# Mutations in an antibody Fv modelled against heat shock protein 15

The target is heat shock protein 15 from Paracoccus.

Target sequence: MTDSPDGLRLDKWLFFARVFKSRAIAVERVEGGGVRVNDQPCNKPGKLVRPGDRVVVSAFGQVRALEITALGQRRGPATEAQALYHDLDEPA

Starting Fv, with each chain numbered sequentially: VH: EVQLVQSGAEVKKPGSSVKVSCKASGGTFRLSAISWVRQAPGQGLEWMGGIGLLDNDTNYAQKFQGRVTITADESTSTAYMELSSLRSEDTAVYYCARRDYFSTEYGVSWGQGTLVTVSS VL: NFMLTQPHSVSESPGKTVTISCTRSSGSIGIHHVYWYQQRPGSAPTTVIYRNTERPSGVPDRFSGSIDSSSNSASLTISGLKTEDEADYYCQSFDFSIGETVFGGGTKLTVL

The two are predicted to dock like this:
Amino acid sequence: MTDSPDGLRLDKWLFFARVFKSRAIAVERVEGGGVRVNDQPCNKPGKLVRPGDRVVVSAFGQVRALEITALGQRRGPATEAQALYHDLDEPA
Amino acid sequence: EVQLVQSGAEVKKPGSSVKVSCKASGGTFRLSAISWVRQAPGQGLEWMGGIGLLDNDTNYAQKFQGRVTITADESTSTAYMELSSLRSEDTAVYYCARRDYFSTEYGVSWGQGTLVTVSS
Amino acid sequence: NFMLTQPHSVSESPGKTVTISCTRSSGSIGIHHVYWYQQRPGSAPTTVIYRNTERPSGVPDRFSGSIDSSSNSASLTISGLKTEDEADYYCQSFDFSIGETVFGGGTKLTVL
Repeated sequence: MTDSPDGLRLDKWLFFARVFKSRAIAVERVEGGGVRVNDQPCNKPGKLVRPGDRVVVSAFGQVRALEITALGQRRGPATEAQALYHDLDEPA
Repeated sequence: EVQLVQSGAEVKKPGSSVKVSCKASGGTFRLSAISWVRQAPGQGLEWMGGIGLLDNDTNYAQKFQGRVTITADESTSTAYMELSSLRSEDTAVYYCARRDYFSTEYGVSWGQGTLVTVSS
Repeated sequence: NFMLTQPHSVSESPGKTVTISCTRSSGSIGIHHVYWYQQRPGSAPTTVIYRNTERPSGVPDRFSGSIDSSSNSASLTISGLKTEDEADYYCQSFDFSIGETVFGGGTKLTVL
């Protein structure tokens, strides 16, 4: 499953956003129960995500919450990856 | 308001173990992570490990790998850190720190600290 | 594995501005990774900056955080210094992308 105007696979988005250093790690964490999308558990790495979706990621004994702002087309440098999300810990 | 209350001070002999608790209130426990950080007398803060409470995923600093175990009990909103094979250099104040992904107050909340003294 | 280096101490007079640096030894300082903590003697740390630049509720706006990618460092700036700001300050990097959490060595701020 590749880039689509309607969504991007969760595992690819996590990789493009540099949440994880590899797509394989993103797949493992999603399948292992470490990810929620819009407050619902998600164990499907191919789940399509879209701008506006909220993603909570548990990995490495830590938690990170993100709002997707763009899907991206590749895993670019850090500044490009930053443009794909906003970190959440602000009021909703 | 997020608050973290830790168990009381302990005096231990070398070679034994200590288990420190950290009871959380406020926020949503499962949507947070708990880190354990220690501070030896006159020294800085040292990260020991953490647990993501969504799936109890743990990570430990290499220095403590094999000696530290971090666990949590969602039903009591309590995290635990157990350090085994204690040595005199493990004398320190042990802190828990909590990070909630929807908290707007402080980003990271700290427990009051637990002094563990290891002496013969 | 990386290190965060802070000056051992800084001092400045009340009403003035101080900046405490936090330099990462290898890899990028990153975005949204840096936290700053204040610790008064005998007390637990408290958070004054999270995610590089954000202030928790109740932290005065005279505390600010910044990132300088060219020097691979973060900074805590305290303006309008008050005697109550005298404390130890620690930076921390929470680098989720590589699974590393590191504290700086701490900086003792003396006011006056």

All structures and binding outcomes here are computed predictions, not measurements.

## Design 1

The mutations are heavy-chain G50→T and I51→L, in CDR-H2. G50 grazes target G61, and I51 shares a backbone hydrogen bond with it. Our model suggests that the pair has little effect on recognition of the target, so the starting design remains the running best.

T50 rests against target G61, but L51 makes no lasting contact. The pose shifts, and gains in CDR-H3 may offset the contacts that CDR-H1 loses with target Q62.

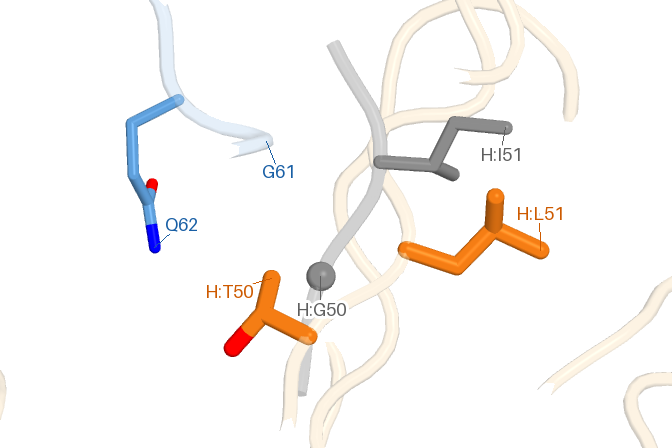
Heavy-chain G50→T and I51→L beside target G61 and Q62, with old side chains gray, new ones orange and target residues blue. Each close-up shows one of several predicted models, with close polar atoms joined by dashes; a bond that most other predictions lack is treated as absent in the text.

## Design 2

Heavy-chain Y101→L replaces a CDR-H3 tyrosine lying against target V63 and A65. The prediction flags a possible affinity gain, and this design becomes the running best.

Leucine keeps those contacts and adds target V56, R64 and D89, while heavy-chain R99 gains a salt bridge to D89. A branched aliphatic side chain probably fits this largely nonpolar strand surface better than a long, flat ring.

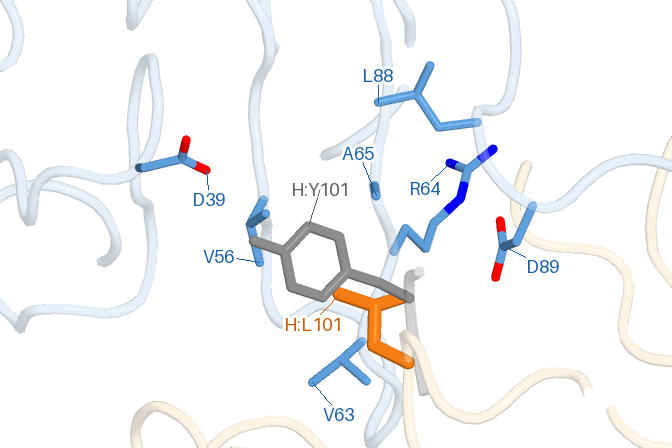
Heavy-chain Y101→L with target V56, V63, R64, A65 and D89.

## Design 3

Heavy-chain D55→G in CDR-H2 accompanies light-chain I31→K and H33→N in CDR-L1. D55 forms a salt bridge with target R29, hydrogen-bonds to S58 and touches G34. I31 contacts target Q82, and H33 brushes target D87. Think of the combination as a predicted upgrade to binding; all three mutations carry forward.

N33 hydrogen-bonds to the backbone of target D89 and contacts E90, whereas G55 and K31 touch the target only lightly. Heavy-chain R30 also no longer sits near the like charge of target R36. These changes may outweigh the lost salt bridge, though no mutation is isolated.

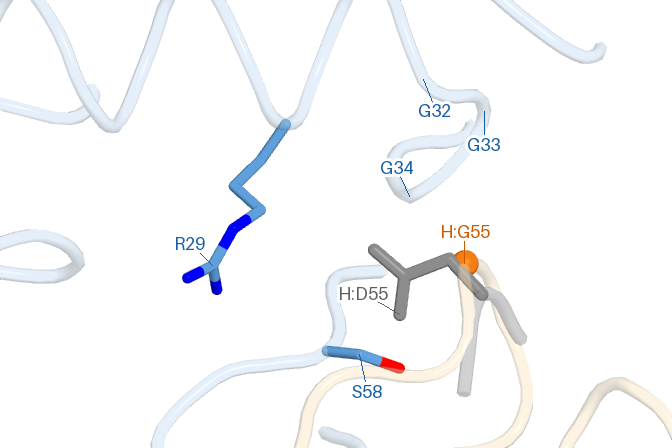
Heavy-chain D55→G with target R29, G33, G34 and S58.

## Design 4

Heavy-chain R30→S changes a CDR-H1 residue that skims target G33, and light-chain H32→Y changes a CDR-L1 residue hydrogen-bonded to target E90. Our model suggests that the pair enhances recognition of the target, and both join the running best.

S30 has no stable contact, and Y32 only brushes target Q82, E90 and P91. However, neighboring light-chain N33 gains hydrogen bonds to E90 and contact with P91, so the benefit may come indirectly from a better-seated loop.

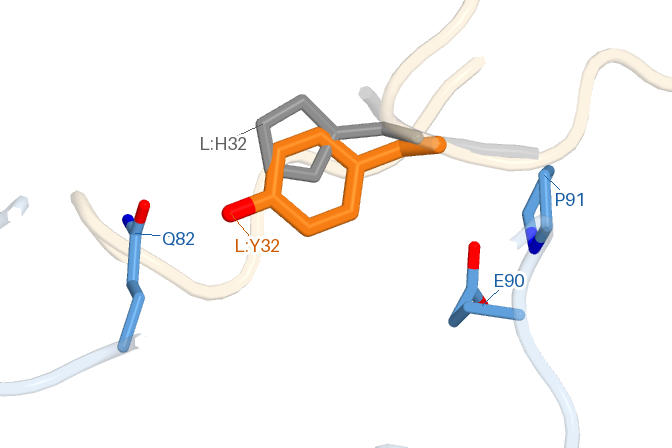
Light-chain H32→Y with target Q82, E90 and P91.

## Design 5

Light-chain F96→Q and G99→I both lie in CDR-L3. F96 sits against target Q62, R64 and E90, while G99 just reaches target F60. The prediction flags a possible affinity loss, and neither is kept.

I99 makes fuller contact with target F60, but Q96 disengages, and CDR-H2 loses hydrogen bonds to the target backbone. Removing the aromatic ring is a plausible cause, although the isoleucine may contribute.

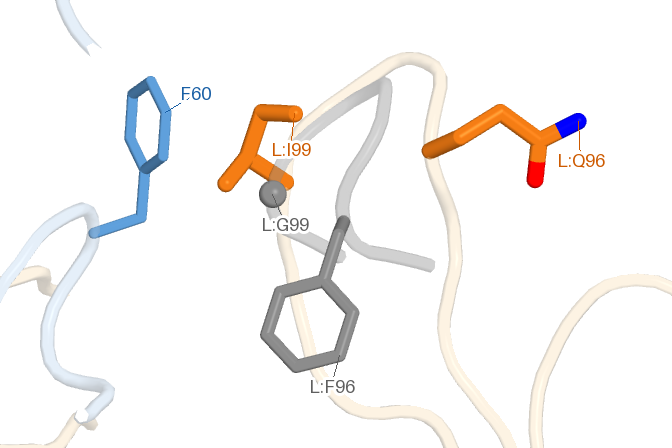
Light-chain F96→Q and G99→I near target F60, with the old binder superimposed on the new pose.

## Design 6

This design combines heavy-chain S35→Y and F102→Q with light-chain F96→W. S35 in CDR-H1 grazes target Q62, F102 in CDR-H3 contacts target A65 and L88, and F96 meets target Q62, R64 and E90. Think of the set as a large predicted downgrade to binding; it is dropped.

Y35 adds little contact, Q102 disengages, and W96 keeps target Q62 and R64 but loses E90. Light-chain N33 also loses its hydrogen bonds to E90. Lost hydrophobic contact at heavy-chain 102 may matter, but the effects cannot be separated.

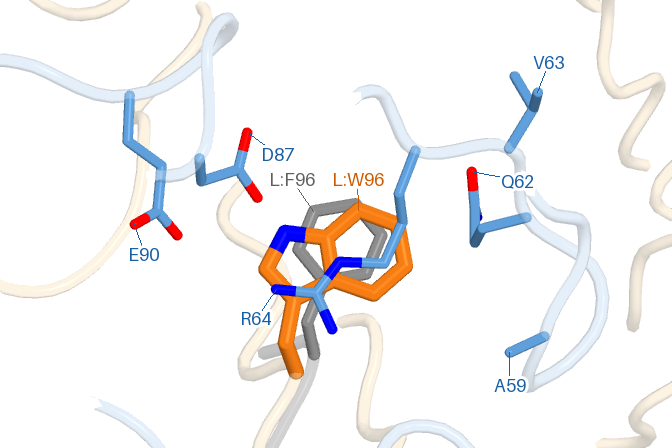
Light-chain F96→W with target Q62, R64 and E90.

## Design 7

Light-chain F96→Y adds a hydroxyl to the ring that contacts target Q62, R64 and E90. Our model suggests that it leaves recognition essentially unchanged, and the running best retains phenylalanine.

Tyrosine touches the same residues, which suggests that the shared ring does the work.

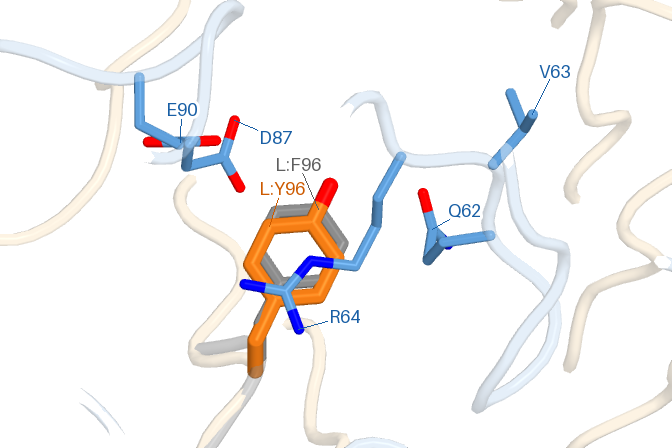
Light-chain F96→Y with target Q62, R64 and E90.

## Design 8

Heavy-chain G50→P replaces the CDR-H2 glycine that lightly touches target G61. The prediction flags it as possibly neutral for affinity, and it is not retained.

Proline lies against target G61, but heavy-chain I51 and L54 lose their hydrogen bonds to target G61 and S58, and L54 shifts its nonpolar contacts. As in design 1, added bulk here appears to trade one contact for another.

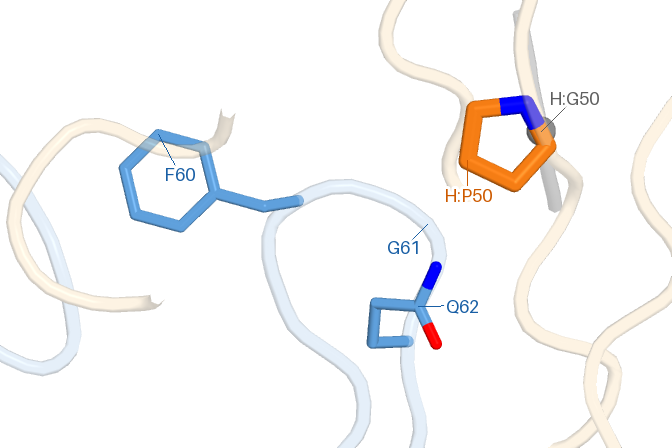
Heavy-chain G50→P with target F60, G61 and Q62.

## Design 9

Heavy-chain L101→Y and light-chain Y32→H restore starting residues, alongside light-chain F96→Y. L101 contacts target V56, V63, R64 and A65; Y32 skims target Q82, E90 and P91; and F96 meets target Q62, R64 and E90. Think of this as a predicted downgrade to binding, which leaves the running best in place.

H32 regains its hydrogen bond to target E90 and Y96 preserves the ring contacts, but Y101 loses target V56 and R64. Given designs 2 and 7, losing the leucine is a likelier cause than the change at light-chain 96.

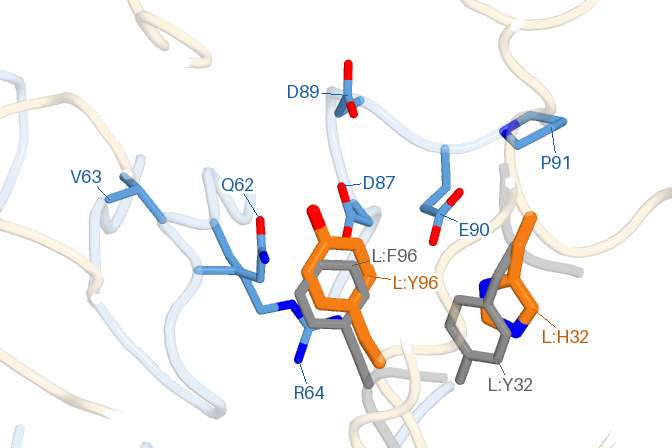
Light-chain F96→Y and Y32→H with target Q62, R64, E90 and P91.

## Design 10

Heavy-chain G52→D comes with light-chain Y32→F and F96→S. G52 in CDR-H2 shares a backbone hydrogen bond with target G61. Y32 brushes target Q82, E90 and P91, and F96 contacts target Q62, R64 and E90. Our model suggests that the set severely hinders recognition of the target, and it is discarded.

The complex cannot be modelled reliably, so contacts offer no explanation. Aspartate might crowd a close backbone approach, and serine removes an aromatic surface.

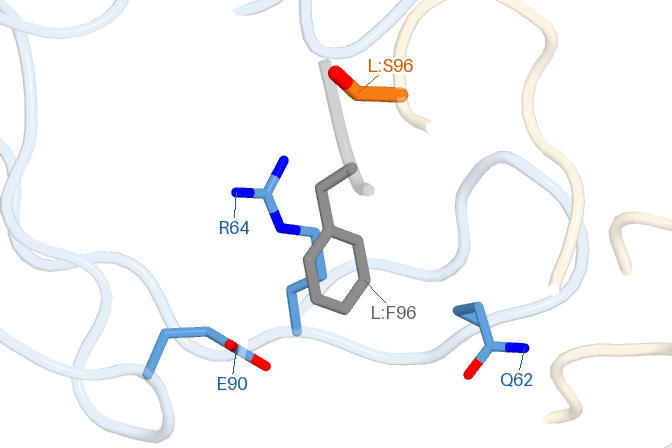
Light-chain F96→S near target Q62, R64 and E90, with the variant superimposed on the earlier design's pose.

## Design 11

Heavy-chain L54→R changes a CDR-H2 leucine that nestles against target G34, V35, R36 and V56 and makes a backbone hydrogen bond to S58. The prediction flags a possible large affinity loss, so leucine stays.

No dependable binding pose emerges. Arginine plausibly spoils the nonpolar fit and brings a positive charge close to target R36.

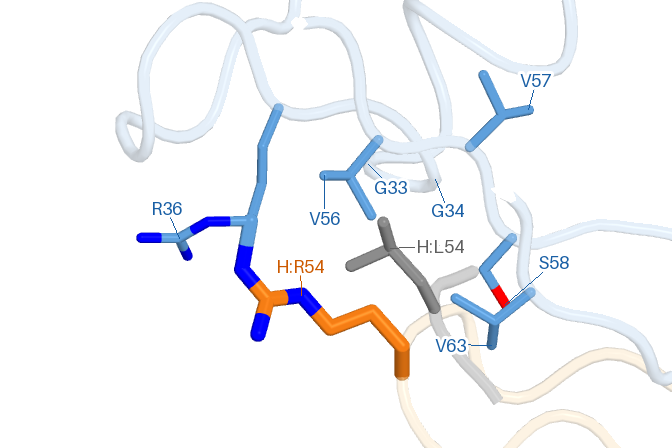
Heavy-chain L54→R with target G34, R36, V56 and S58.

## Design 12

The mutation is heavy-chain D57→T, in CDR-H2. The aspartate forms a salt bridge with target R29, touches S58 and A59, and hydrogen-bonds to the backbone of F60 and G61. Think of it as a large predicted downgrade to binding; aspartate is retained.

Threonine touches target R29 and hydrogen-bonds to S58, but the salt bridge and the bonds to the loop backbone disappear. The carboxylate seems to provide both a charge partner and hydrogen-bond acceptors, which a hydroxyl cannot fully replace.

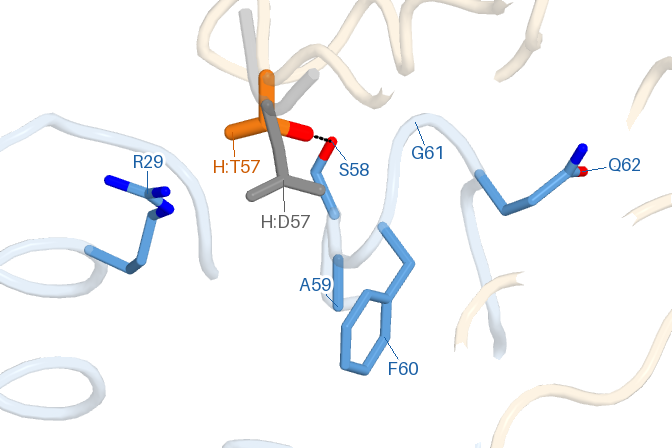
Heavy-chain D57→T with target R29, S58, F60 and G61.

## Design 13

Heavy-chain I51→Q is combined with light-chain F96→Y and G99→I. I51 bonds through its backbone to target G61, F96 contacts target Q62, R64 and E90, and G99 grazes target F60. Our model suggests that the combination hinders recognition of the target, and none of it carries forward.

Q51 keeps the backbone bond, Y96 adds a hydrogen bond to target E90, and I99 rests on target F60, so the contacts do not explain the loss. G99→I also appears in design 5, which makes it a suspect, though an unproven one.

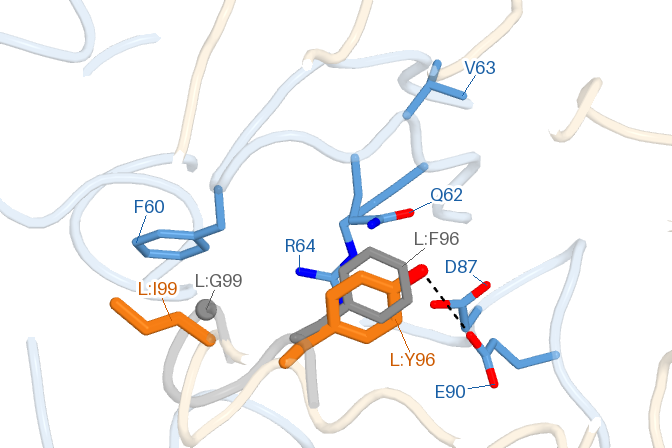
Light-chain F96→Y and G99→I with target F60, Q62, R64 and E90.

## Design 14

Light-chain K31→I and N33→H restore two starting residues in CDR-L1. K31 hydrogen-bonds to target Q82, while N33 bonds to target E90 and the D89 backbone and touches P91. The prediction flags a possible large affinity loss, and the running best stands.

I31 now contacts target A78, and H33 only brushes target D87. Heavy-chain I51 and G52 also lose their backbone bonds to target G61. The polar pair probably helps position the whole Fv, although the share of each residue is unresolved.

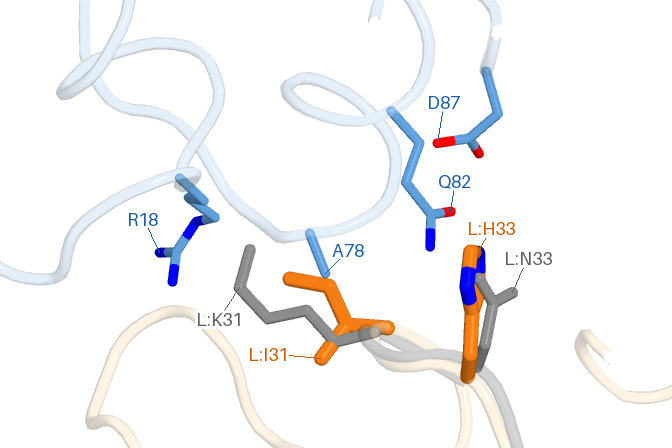
Light-chain N33→H and K31→I near target A78, Q82 and D87, with the old binder superimposed on the new pose.

## Design 15

Heavy-chain G55→T is paired with light-chain N52→V. G55 skims target G32, G33 and G34, and N52 in CDR-L2 just reaches target P91. Think of the pair as a large predicted downgrade to binding; neither is kept.

T55 hydrogen-bonds to target R29, and V52 has no persistent contact. CDR-H2 gains contacts around target S58, but heavy-chain G52 loses its bond to target G61 and heavy-chain L54 leaves target G34 and V35. Glycine may allow a loop shape that threonine disfavors, though the light-chain mutation could also contribute.

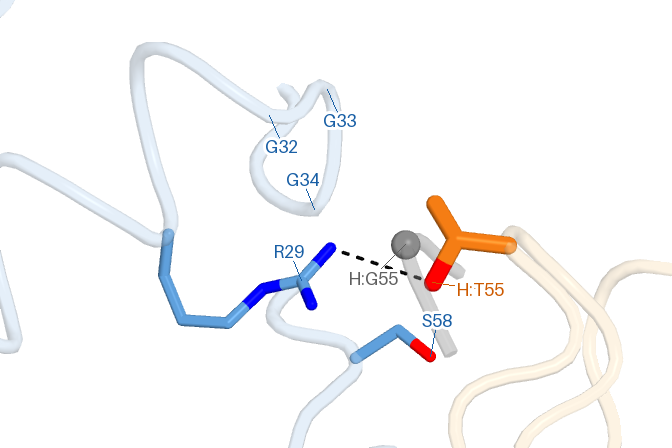
Heavy-chain G55→T with target R29, G32, G33 and G34.

## Design 16

Heavy-chain L101→G removes the side chain contacting target V56, V63, R64 and A65, while light-chain S97→I enlarges a CDR-L3 residue that grazes target Q82. Our model suggests that the pair strongly hinders recognition of the target, and it is not adopted.

G101 makes only a backbone hydrogen bond with target A65, I97 reaches target K21, and light-chain N33 loses its hydrogen bonds to target E90. Leaving the nonpolar patch less covered is a likely cause, consistent with design 2, but it is not isolated here.

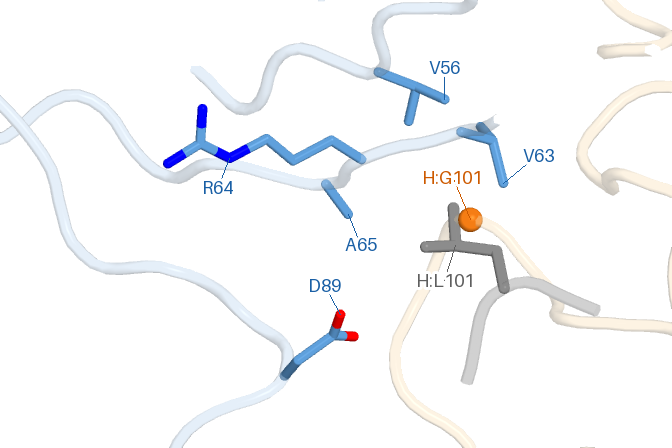
Heavy-chain L101→G with target V56, V63, R64 and A65.

## The final design and what the predictions favor

Design 4 is the overall best and is predicted to bind far better than the start, with a confidently modelled interface. It carries heavy-chain R30→S, D55→G and Y101→L and light-chain I31→K, H32→Y and H33→N.

Final sequence: VH: EVQLVQSGAEVKKPGSSVKVSCKASGGTFSLSAISWVRQAPGQGLEWMGGIGLLGNDTNYAQKFQGRVTITADESTSTAYMELSSLRSEDTAVYYCARRDLFSTEYGVSWGQGTLVTVSS VL: NFMLTQPHSVSESPGKTVTISCTRSSGSIGKYNVYWYQQRPGSAPTTVIYRNTERPSGVPDRFSGSIDSSSNSASLTISGLKTEDEADYYCQSFDFSIGETVFGGGTKLTVL

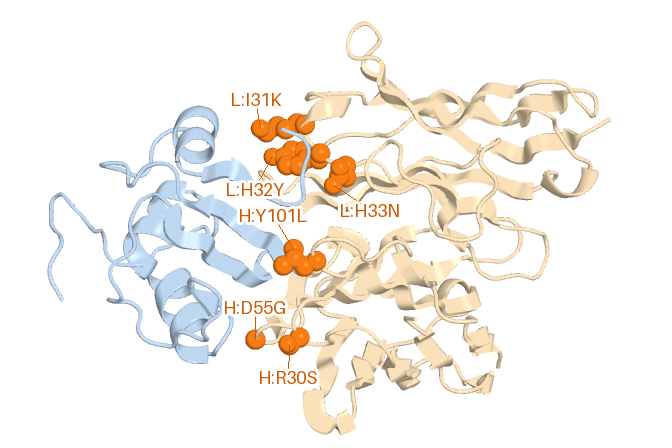
The final complex, with the target pale blue, the binder pale orange and side chains that differ from the start as orange spheres.

The clearest preferences come from single mutations. The predictions favor leucine at heavy-chain 101 against target V56 and V63 to A65, leucine at heavy-chain 54 against target G34 to R36, and aspartate at heavy-chain 57 to engage target R29 and the backbone of F60 and G61. At light-chain 96, phenylalanine and tyrosine serve about equally against target Q62, R64 and E90.

Combined mutations support polar residues in CDR-L1, with light-chain K31 facing target Q82 and light-chain N33 bonding to target D89 and E90. More tentatively, they favor glycine at heavy-chain 52 and 55 and a hydrophobic ring at heavy-chain 102.

The predictions argue against arginine at heavy-chain 54, losing the carboxylate at heavy-chain 57, and tyrosine at heavy-chain 101. Less certainly, they disfavor glycine at heavy-chain 101, nonaromatic polar residues at light-chain 96 and isoleucine at light-chain 99. A new contact is not expected to help if it costs the nonpolar fit on the target's strands or the hydrogen bonds to its loops.